# Fitting a helical minibinder to pyridoxamine 5'-phosphate oxidase

A tyrosine stands at one end of this site on bacterial pyridoxamine 5'-phosphate oxidase, offering its broad ring to an approaching helix. Beyond it runs a largely nonpolar stretch of strands, which an 85-residue minibinder covers with its first two helices.

Target sequence: MTVEQNVHLEDIMPALQGVIPTIVATASLDHTPNVTYISQVYFVDEHHVALSYQFFNKTIRNVRENPVLTAIITCPVHYDLYKLLLRYEESQTEGEIFDAMEIQLEALASAQKKEGIFKLKAADIYRVISIEKM

Starting binder: GDDDDDDDEEVRELIKRVARKLMRALVEIYRSLGAPHIDKDIIRDIVVMHAYEVFKRKAPSLTIEEVDDIVYYELGFDDLYDELQ

Every structure and outcome here is a model's prediction, and none has been checked by experiment. Each round mutates the parent sequence, meaning the best design so far, and is judged against it. Mutations always belong to the binder.

## From target Tyr79 across the strands

### Round 1

Problem: Binder Leu14 rests on target Tyr79, and binder Tyr30 on target Pro33 and Val35. What do Leu14His and Tyr30Trp do?

Solution: The modelled interaction gets weaker. Both new rings keep the old partners, so the contacts alone do not explain the loss.

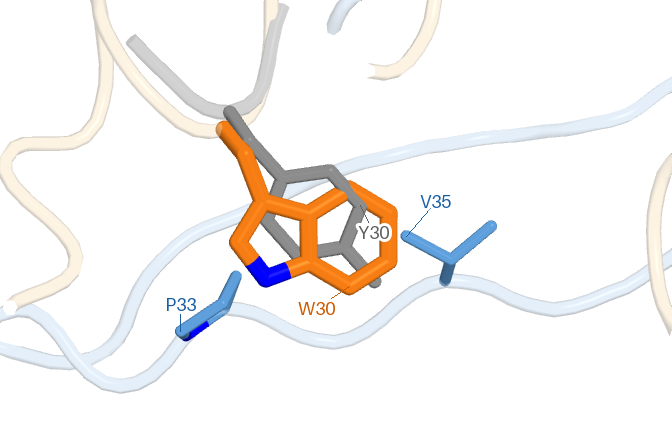
Tyr30Trp beside target Pro33 and Val35, with the old side chain gray, the new one orange and target residues blue. Here and below, any dashes link polar atoms that lie close in one sampled model; the text counts only contacts that most of the models share.

### Round 2

Problem: Ile29Thr shrinks a side chain touching target Thr70, Ile72 and Lys83. His50Phe replaces one that meets target Ile23 and hydrogen-bonds with Tyr37 and Thr74. How does the pair fare?

Solution: Predicted affinity barely moves, and the parent stays. Thr29 keeps only target Thr70, while Phe50 loses the hydrogen bonds but reaches target Ile20. Binder Ala25 and Leu26 settle on target Ile72, so new packing may offset the losses.

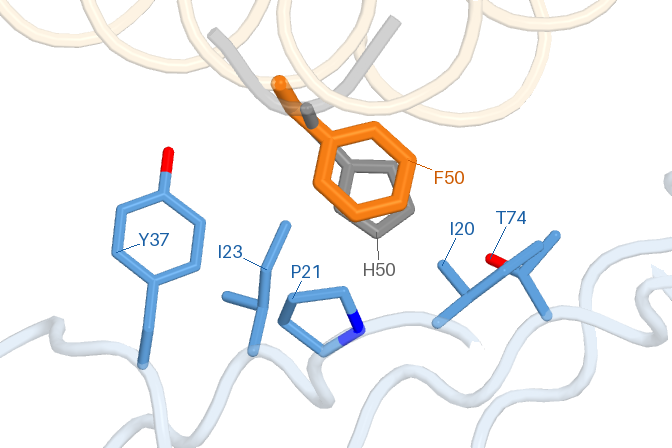
His50Phe among target Ile20, Pro21, Ile23, Tyr37 and Thr74.

### Round 3

Problem: Binder Ala25, Ala35 and Lys58 touch target Met134, Pro33 and Tyr79, respectively. What follows from Ala25Leu, Ala35His and Lys58Tyr?

Solution: The design underperforms badly in silico, and the model cannot place it with confidence. Crowding where the alanines sat is plausible, but no single mutation can be blamed.

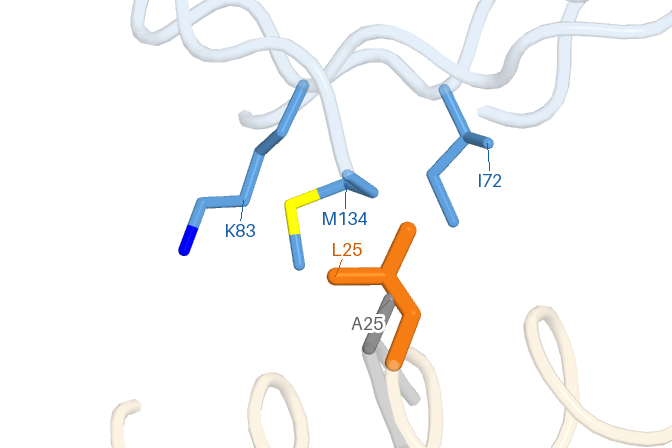
Ala25Leu near target Ile72, Lys83 and Met134.

### Round 4

Problem: Binder Arg17 has no stable partner, Leu33 lies on target Thr26 and Ala27, and Phe55 meets target Tyr79. How do Arg17Lys, Leu33Arg and Phe55Tyr compare?

Solution: Predicted affinity falls sharply. Lys17 remains unengaged and Tyr55 keeps its partner. Arg33 hydrogen-bonds to target Thr70 and the backbone of target Ala25, but leaves the leucine's packing site. Those bonds may not repay the cost of stripping water from a charged group.

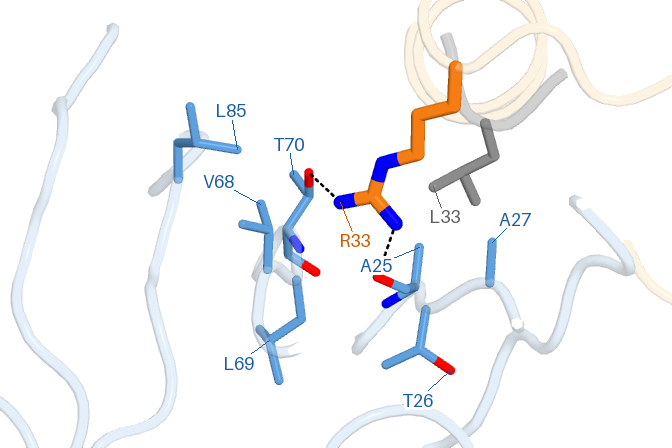
Leu33Arg with target Ala25, Thr26, Ala27, Leu69 and Thr70.

### Round 5

Problem: Binder Pro36 has no lasting target contact, Ile46 sits against target Val35, and Lys58 leans on target Tyr79. What happens with Pro36Trp, Ile46Gln and Lys58Tyr?

Solution: This is expected to be a much weaker binder. Trp36 finds no partner, Tyr58 only grazes target Pro76 and Tyr79, and Gln46 puts a polar amide against the valine. Removing proline may also loosen the binder's loop.

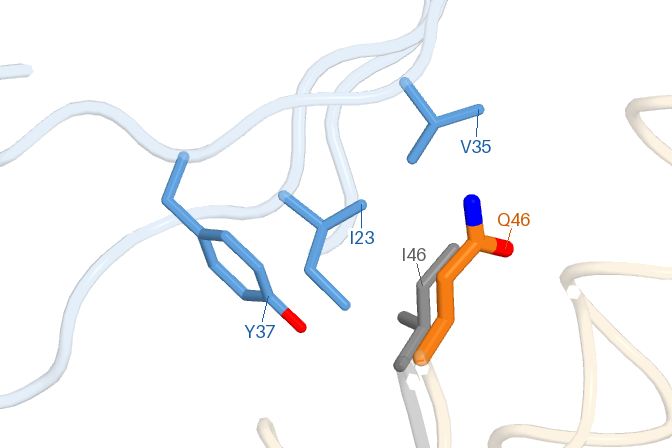
Ile46Gln next to target Ile23, Val35 and Tyr37.

### Round 6

Problem: Binder Leu14 and Lys58 both touch target Tyr79, while Arg17 is free. Where do Leu14Tyr, Arg17Val and Lys58Trp lead?

Solution: The modelled interaction gets far weaker. Trp58 holds target Tyr79, but Tyr14 loses it and Val17 engages nothing. Together with round 1, this suggests that position 14 may suit leucine better than a ring.

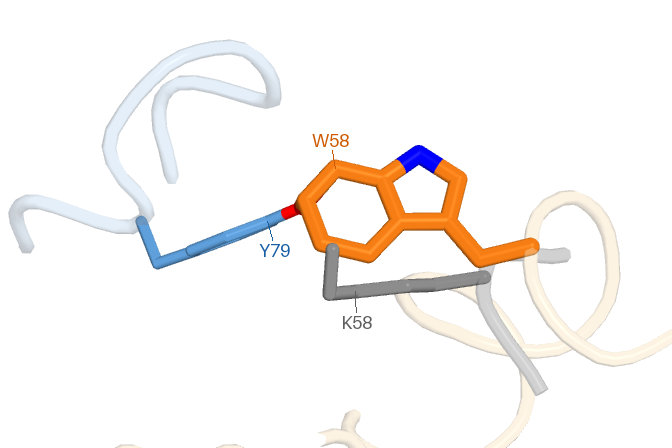
Lys58Trp beside target Tyr79.

### Round 7

Problem: Binder Val18 contacts target Leu81, and Tyr30 covers target Pro33 and Val35. What is the effect of Val18Ala with Tyr30Thr?

Solution: Predicted affinity falls. Ala18 no longer reaches its partner, and Thr30 merely brushes target Val35. Both side chains seem too short to cover these nonpolar patches.

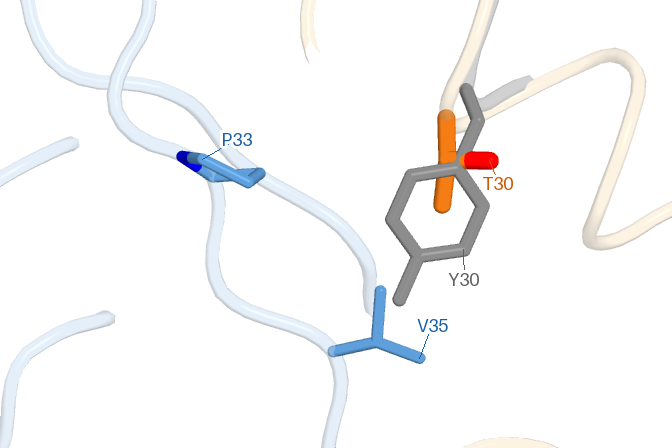
Tyr30Thr near target Pro33 and Val35.

## Helix 2 and the patch around target Pro33

### Round 8

Problem: Binder Ile42, in helix 2, makes no consistent contact with the target. What does Ile42Trp change?

Solution: It outperforms the parent in silico and is carried forward. Trp42 lies against target Val35 and hydrogen-bonds to its backbone, while binder Ile46 lets go of that valine. The large indole probably spans a gap that isoleucine cannot.

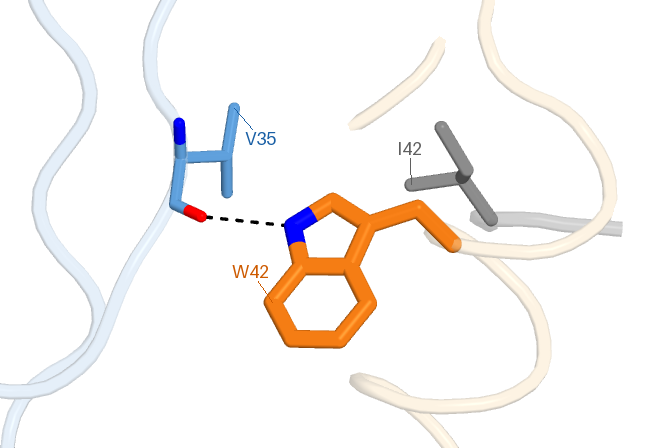
Ile42Trp beside target Val35.

### Round 9

Problem: Binder Val54 nestles among target Ile20, Thr74 and Tyr79. How does Val54Ile, just one carbon larger, fare?

Solution: Predicted affinity drops steeply. Ile54 keeps the same neighbours, but hydrogen bonds disappear between binder His50 and target Thr74, and between binder Trp42 and target Val35. The extra bulk may nudge helix 2 out of position.

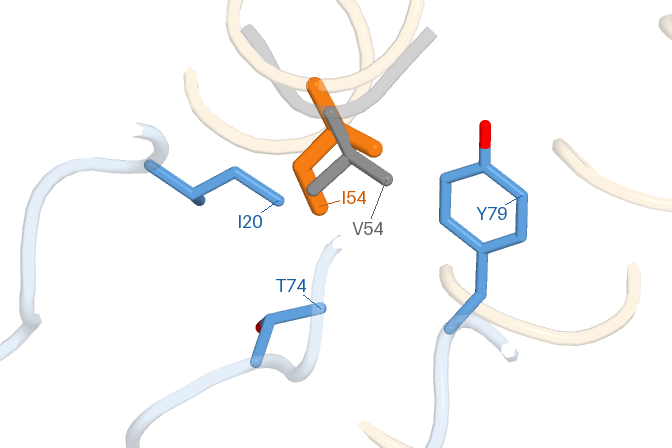
Val54Ile among target Ile20, Thr74 and Tyr79.

### Round 10

Problem: Binder Leu33 covers target Thr26 and Ala27, and Met49 rests on target Tyr37. What comes of Leu33Phe and Met49Asp?

Solution: The modelled interaction is about as strong as before, so neither is kept. Phe33 extends to target Ala25 and Pro33, whereas Asp49 hardly reaches the tyrosine. A gain and a loss may be cancelling.

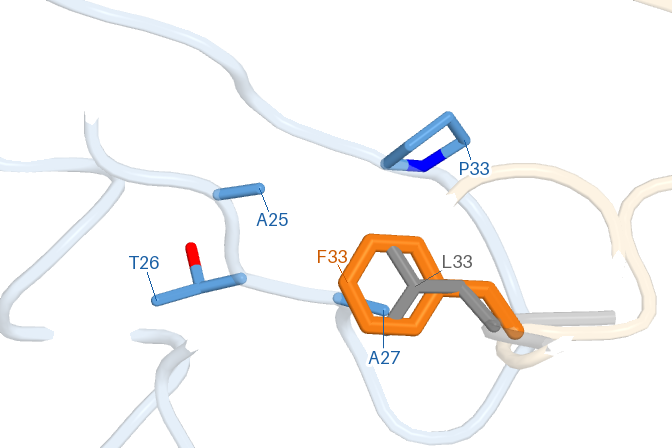
Leu33Phe against target Ala25, Thr26, Ala27 and Pro33.

### Round 11

Problem: The parent still has Ile29 on target Thr70, Ile72 and Lys83, and Leu33 on target Thr26 and Ala27. What if Ile29Thr and Leu33Phe come together?

Solution: Predicted affinity rises, and both join the parent sequence. Phe33 again spreads onto target Ala25 and Pro33. Thr29 retains only target Thr70, while binder Ala25 gains target Ile72 and binder Arg24 gains target Met134. A smaller residue one turn from the ring may let helix 1 settle, though neither mutation is tested alone.

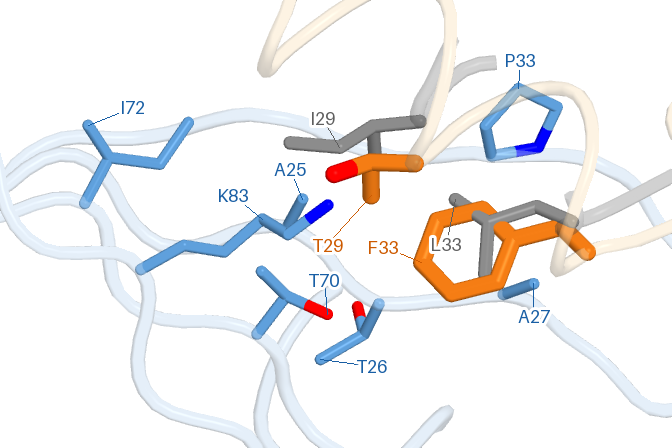
Leu33Phe and Ile29Thr with target Ala25, Ala27, Pro33, Thr70 and Ile72.

## Around target His78 and Tyr79

### Round 12

Problem: Binder Arg17 now hydrogen-bonds to the backbone of target His78, and Val54 sits among target Ile20, Thr74 and Tyr79. How do Arg17Tyr and Val54Trp perform?

Solution: They underperform by a wide margin in silico. Tyr17 bonds to target Asp80 instead, and Trp54 adds target Cys75 and Pro76. More contact need not mean a better fit: as with isoleucine, position 54 may be overfilled.

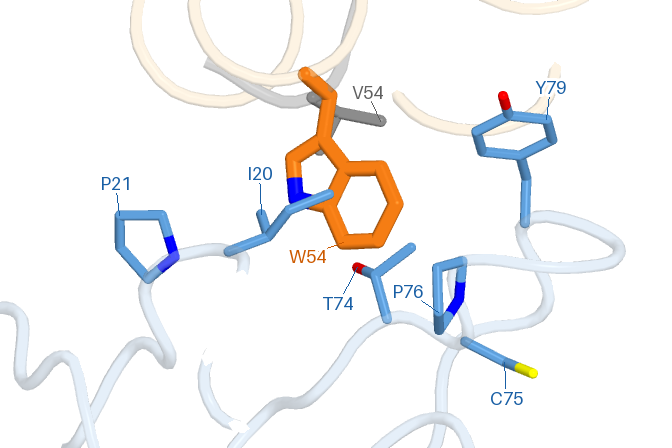
Val54Trp with target Ile20, Thr74, Cys75, Pro76 and Tyr79.

### Round 13

Problem: Binder Tyr30 covers target Pro33 and Val35, while Glu53 and Lys58 only skim target Pro21 and Tyr79, respectively. What do Tyr30Phe, Glu53Arg and Lys58Leu bring?

Solution: The result is expected to be a stronger binder and becomes the parent sequence. Phe30 keeps its partners, Arg53 lies against target Tyr37, and Leu58 sits on target Tyr79. Binder Trp42 also reaches target Pro33. Arginine and leucine both suit aromatic faces, which may help, but the credit belongs to the set.

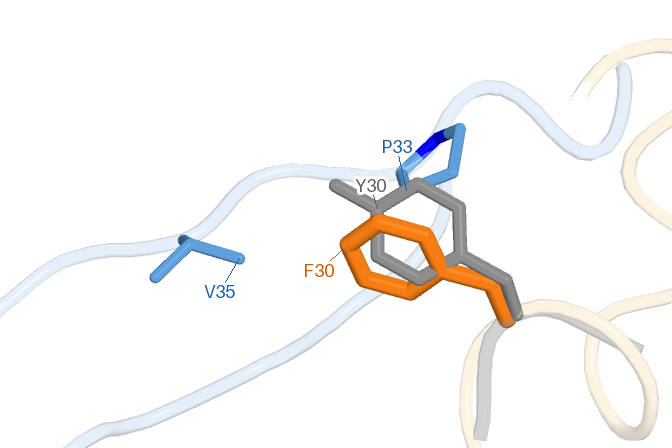
Tyr30Phe against target Pro33 and Val35.

### Round 14

Problem: Binder Arg17 donates a hydrogen bond to the backbone of target His78. What does reversing its charge with Arg17Glu do?

Solution: Predicted affinity holds roughly level, and the parent stays. Glu17 has no stable partner, and binder Lys21 loses its bond to the backbone of target Met134. These bonds may be worth little because water can replace them.

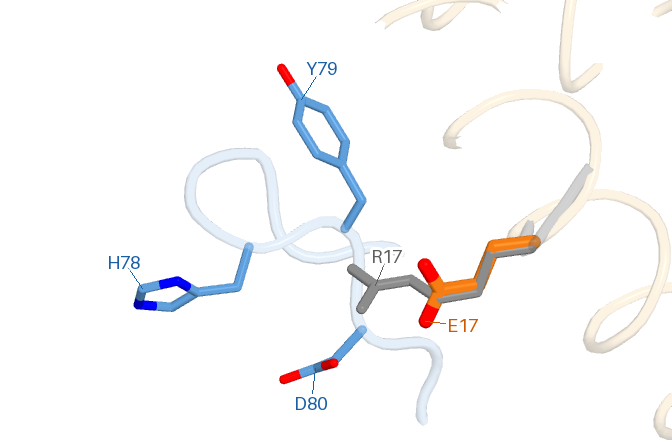
Arg17Glu near target His78, Tyr79 and Asp80.

## Helix 3, the Met134 edge and the flanks

### Round 15

Problem: Binder Asp68, in helix 3, has no regular target partner. What is the effect of Asp68Ala?

Solution: The design ties with its parent in silico and is not adopted. Ala68 is likewise out of contact, which probably explains the indifference.

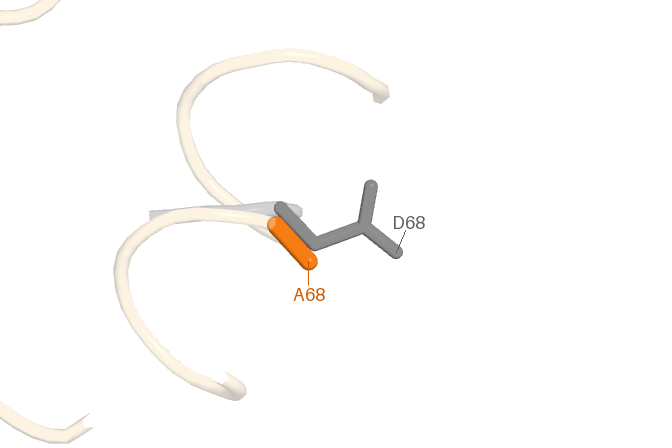
Asp68Ala, with no target residue near enough to draw.

### Round 16

Problem: Binder Arg24, Thr29 and Ile46 touch target Met134, Thr70 and Val35, respectively. What follows from Arg24Leu, Thr29Trp and Ile46Tyr?

Solution: The modelled interaction weakens greatly. Leu24 keeps its partner, and Tyr46 adds target Ile23 and Tyr37. Trp29 spreads onto target Ala25, Thr26, Pro33 and Val35, while binder Phe33 loses target Ala25 and binder Leu26 loses target Ile72. The indole may be competing for space already well filled.

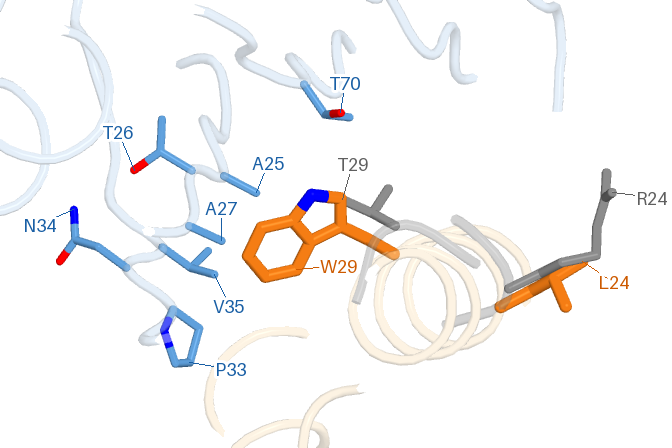
Thr29Trp and Arg24Leu, with target Ala25, Thr26, Pro33, Val35 and Thr70.

### Round 17

Problem: Binder Arg24 lies along target Met134. How does Arg24Lys compare?

Solution: Predicted affinity is essentially unchanged, so arginine remains. Lys24 makes the same contact, probably because either side chain offers a hydrocarbon stem to the methionine.

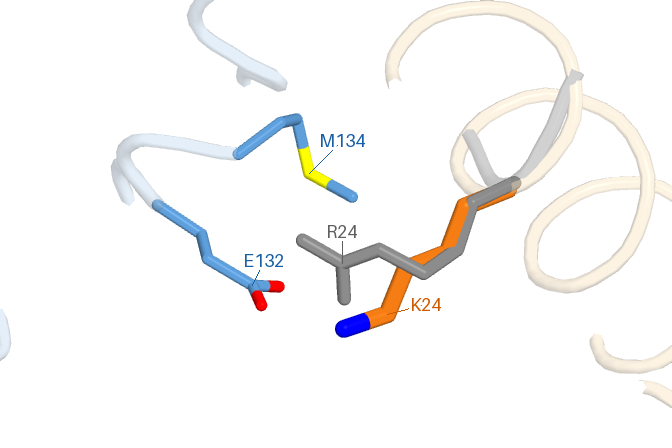
Arg24Lys near target Glu132 and Met134.

### Round 18

Problem: Binder Trp42 covers target Pro33, Asn34 and Val35, Arg53 meets target Tyr37, and Phe55 meets target Tyr79. What happens with Trp42Glu, Arg53Tyr and Phe55Trp?

Solution: A weaker binder is expected. Trp55 keeps its partner, but Glu42 and Tyr53 both lose touch with the target. Given round 8, the missing indole at position 42 is a likely contributor.

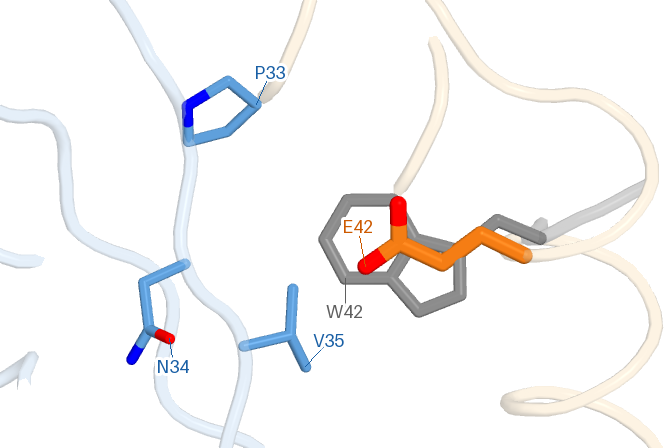
Trp42Glu near target Pro33, Asn34 and Val35.

### Round 19

Problem: Binder Arg17 still bonds to the backbone of target His78. What does Arg17Val do alone?

Solution: The modelled interaction stays much the same, and the parent is retained. Val17 makes no lasting contact. This suggests that the loss in round 6 owes more to the mutations at positions 14 and 58.

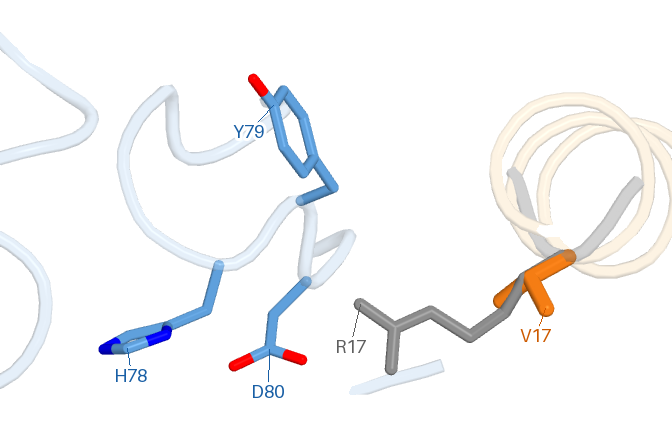
Arg17Val near target His78, Tyr79 and Asp80.

## What the target wants

The best design comes from round 13 and carries Ile29Thr, Tyr30Phe, Leu33Phe, Ile42Trp, Glu53Arg and Lys58Leu. Its interface is confidently modelled, and its predicted affinity is far above that of the starting binder.

Final binder: GDDDDDDDEEVRELIKRVARKLMRALVETFRSFGAPHIDKDWIRDIVVMHAYRVFKRLAPSLTIEEVDDIVYYELGFDDLYDELQ

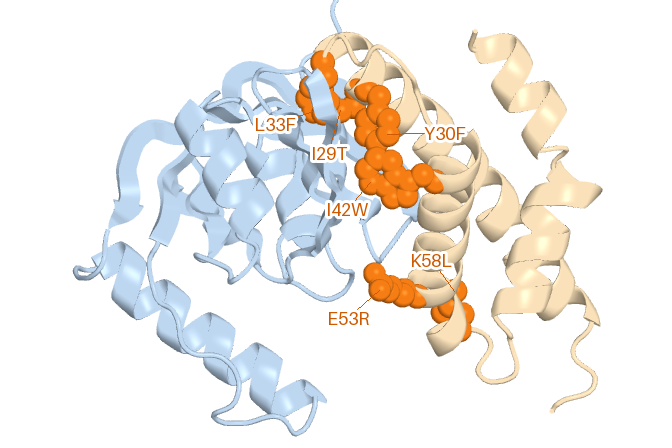
The final complex, with the target pale blue, the binder pale orange and side chains that differ from the start as orange spheres.

The predictions favor aromatic cover around target Pro33 and Val35: phenylalanine at binder positions 30 and 33, and tryptophan at 42, the only gain traced to a single mutation. Nearby, they favor small residues, with binder Thr29 on target Thr70 and alanines retained at 25 and 35.

Around target Tyr79, the preferred binder side chains are nonpolar and closely fitted: Leu14, Val54, Phe55 and Leu58, with Val18 on target Leu81. Between the patches, binder Leu22 and Leu26 cover target Ile72, His50 hydrogen-bonds to target Thr74, and Arg53 lies on target Tyr37. Binder positions 17 and 68 appear tolerant, and 24 accepts lysine or arginine.

The clearest thing to avoid is extra bulk at binder position 54. On evidence from combined mutations only, the predictions also disfavor tryptophan at 29, charge at 33 or 42, and short side chains at 18 and 30.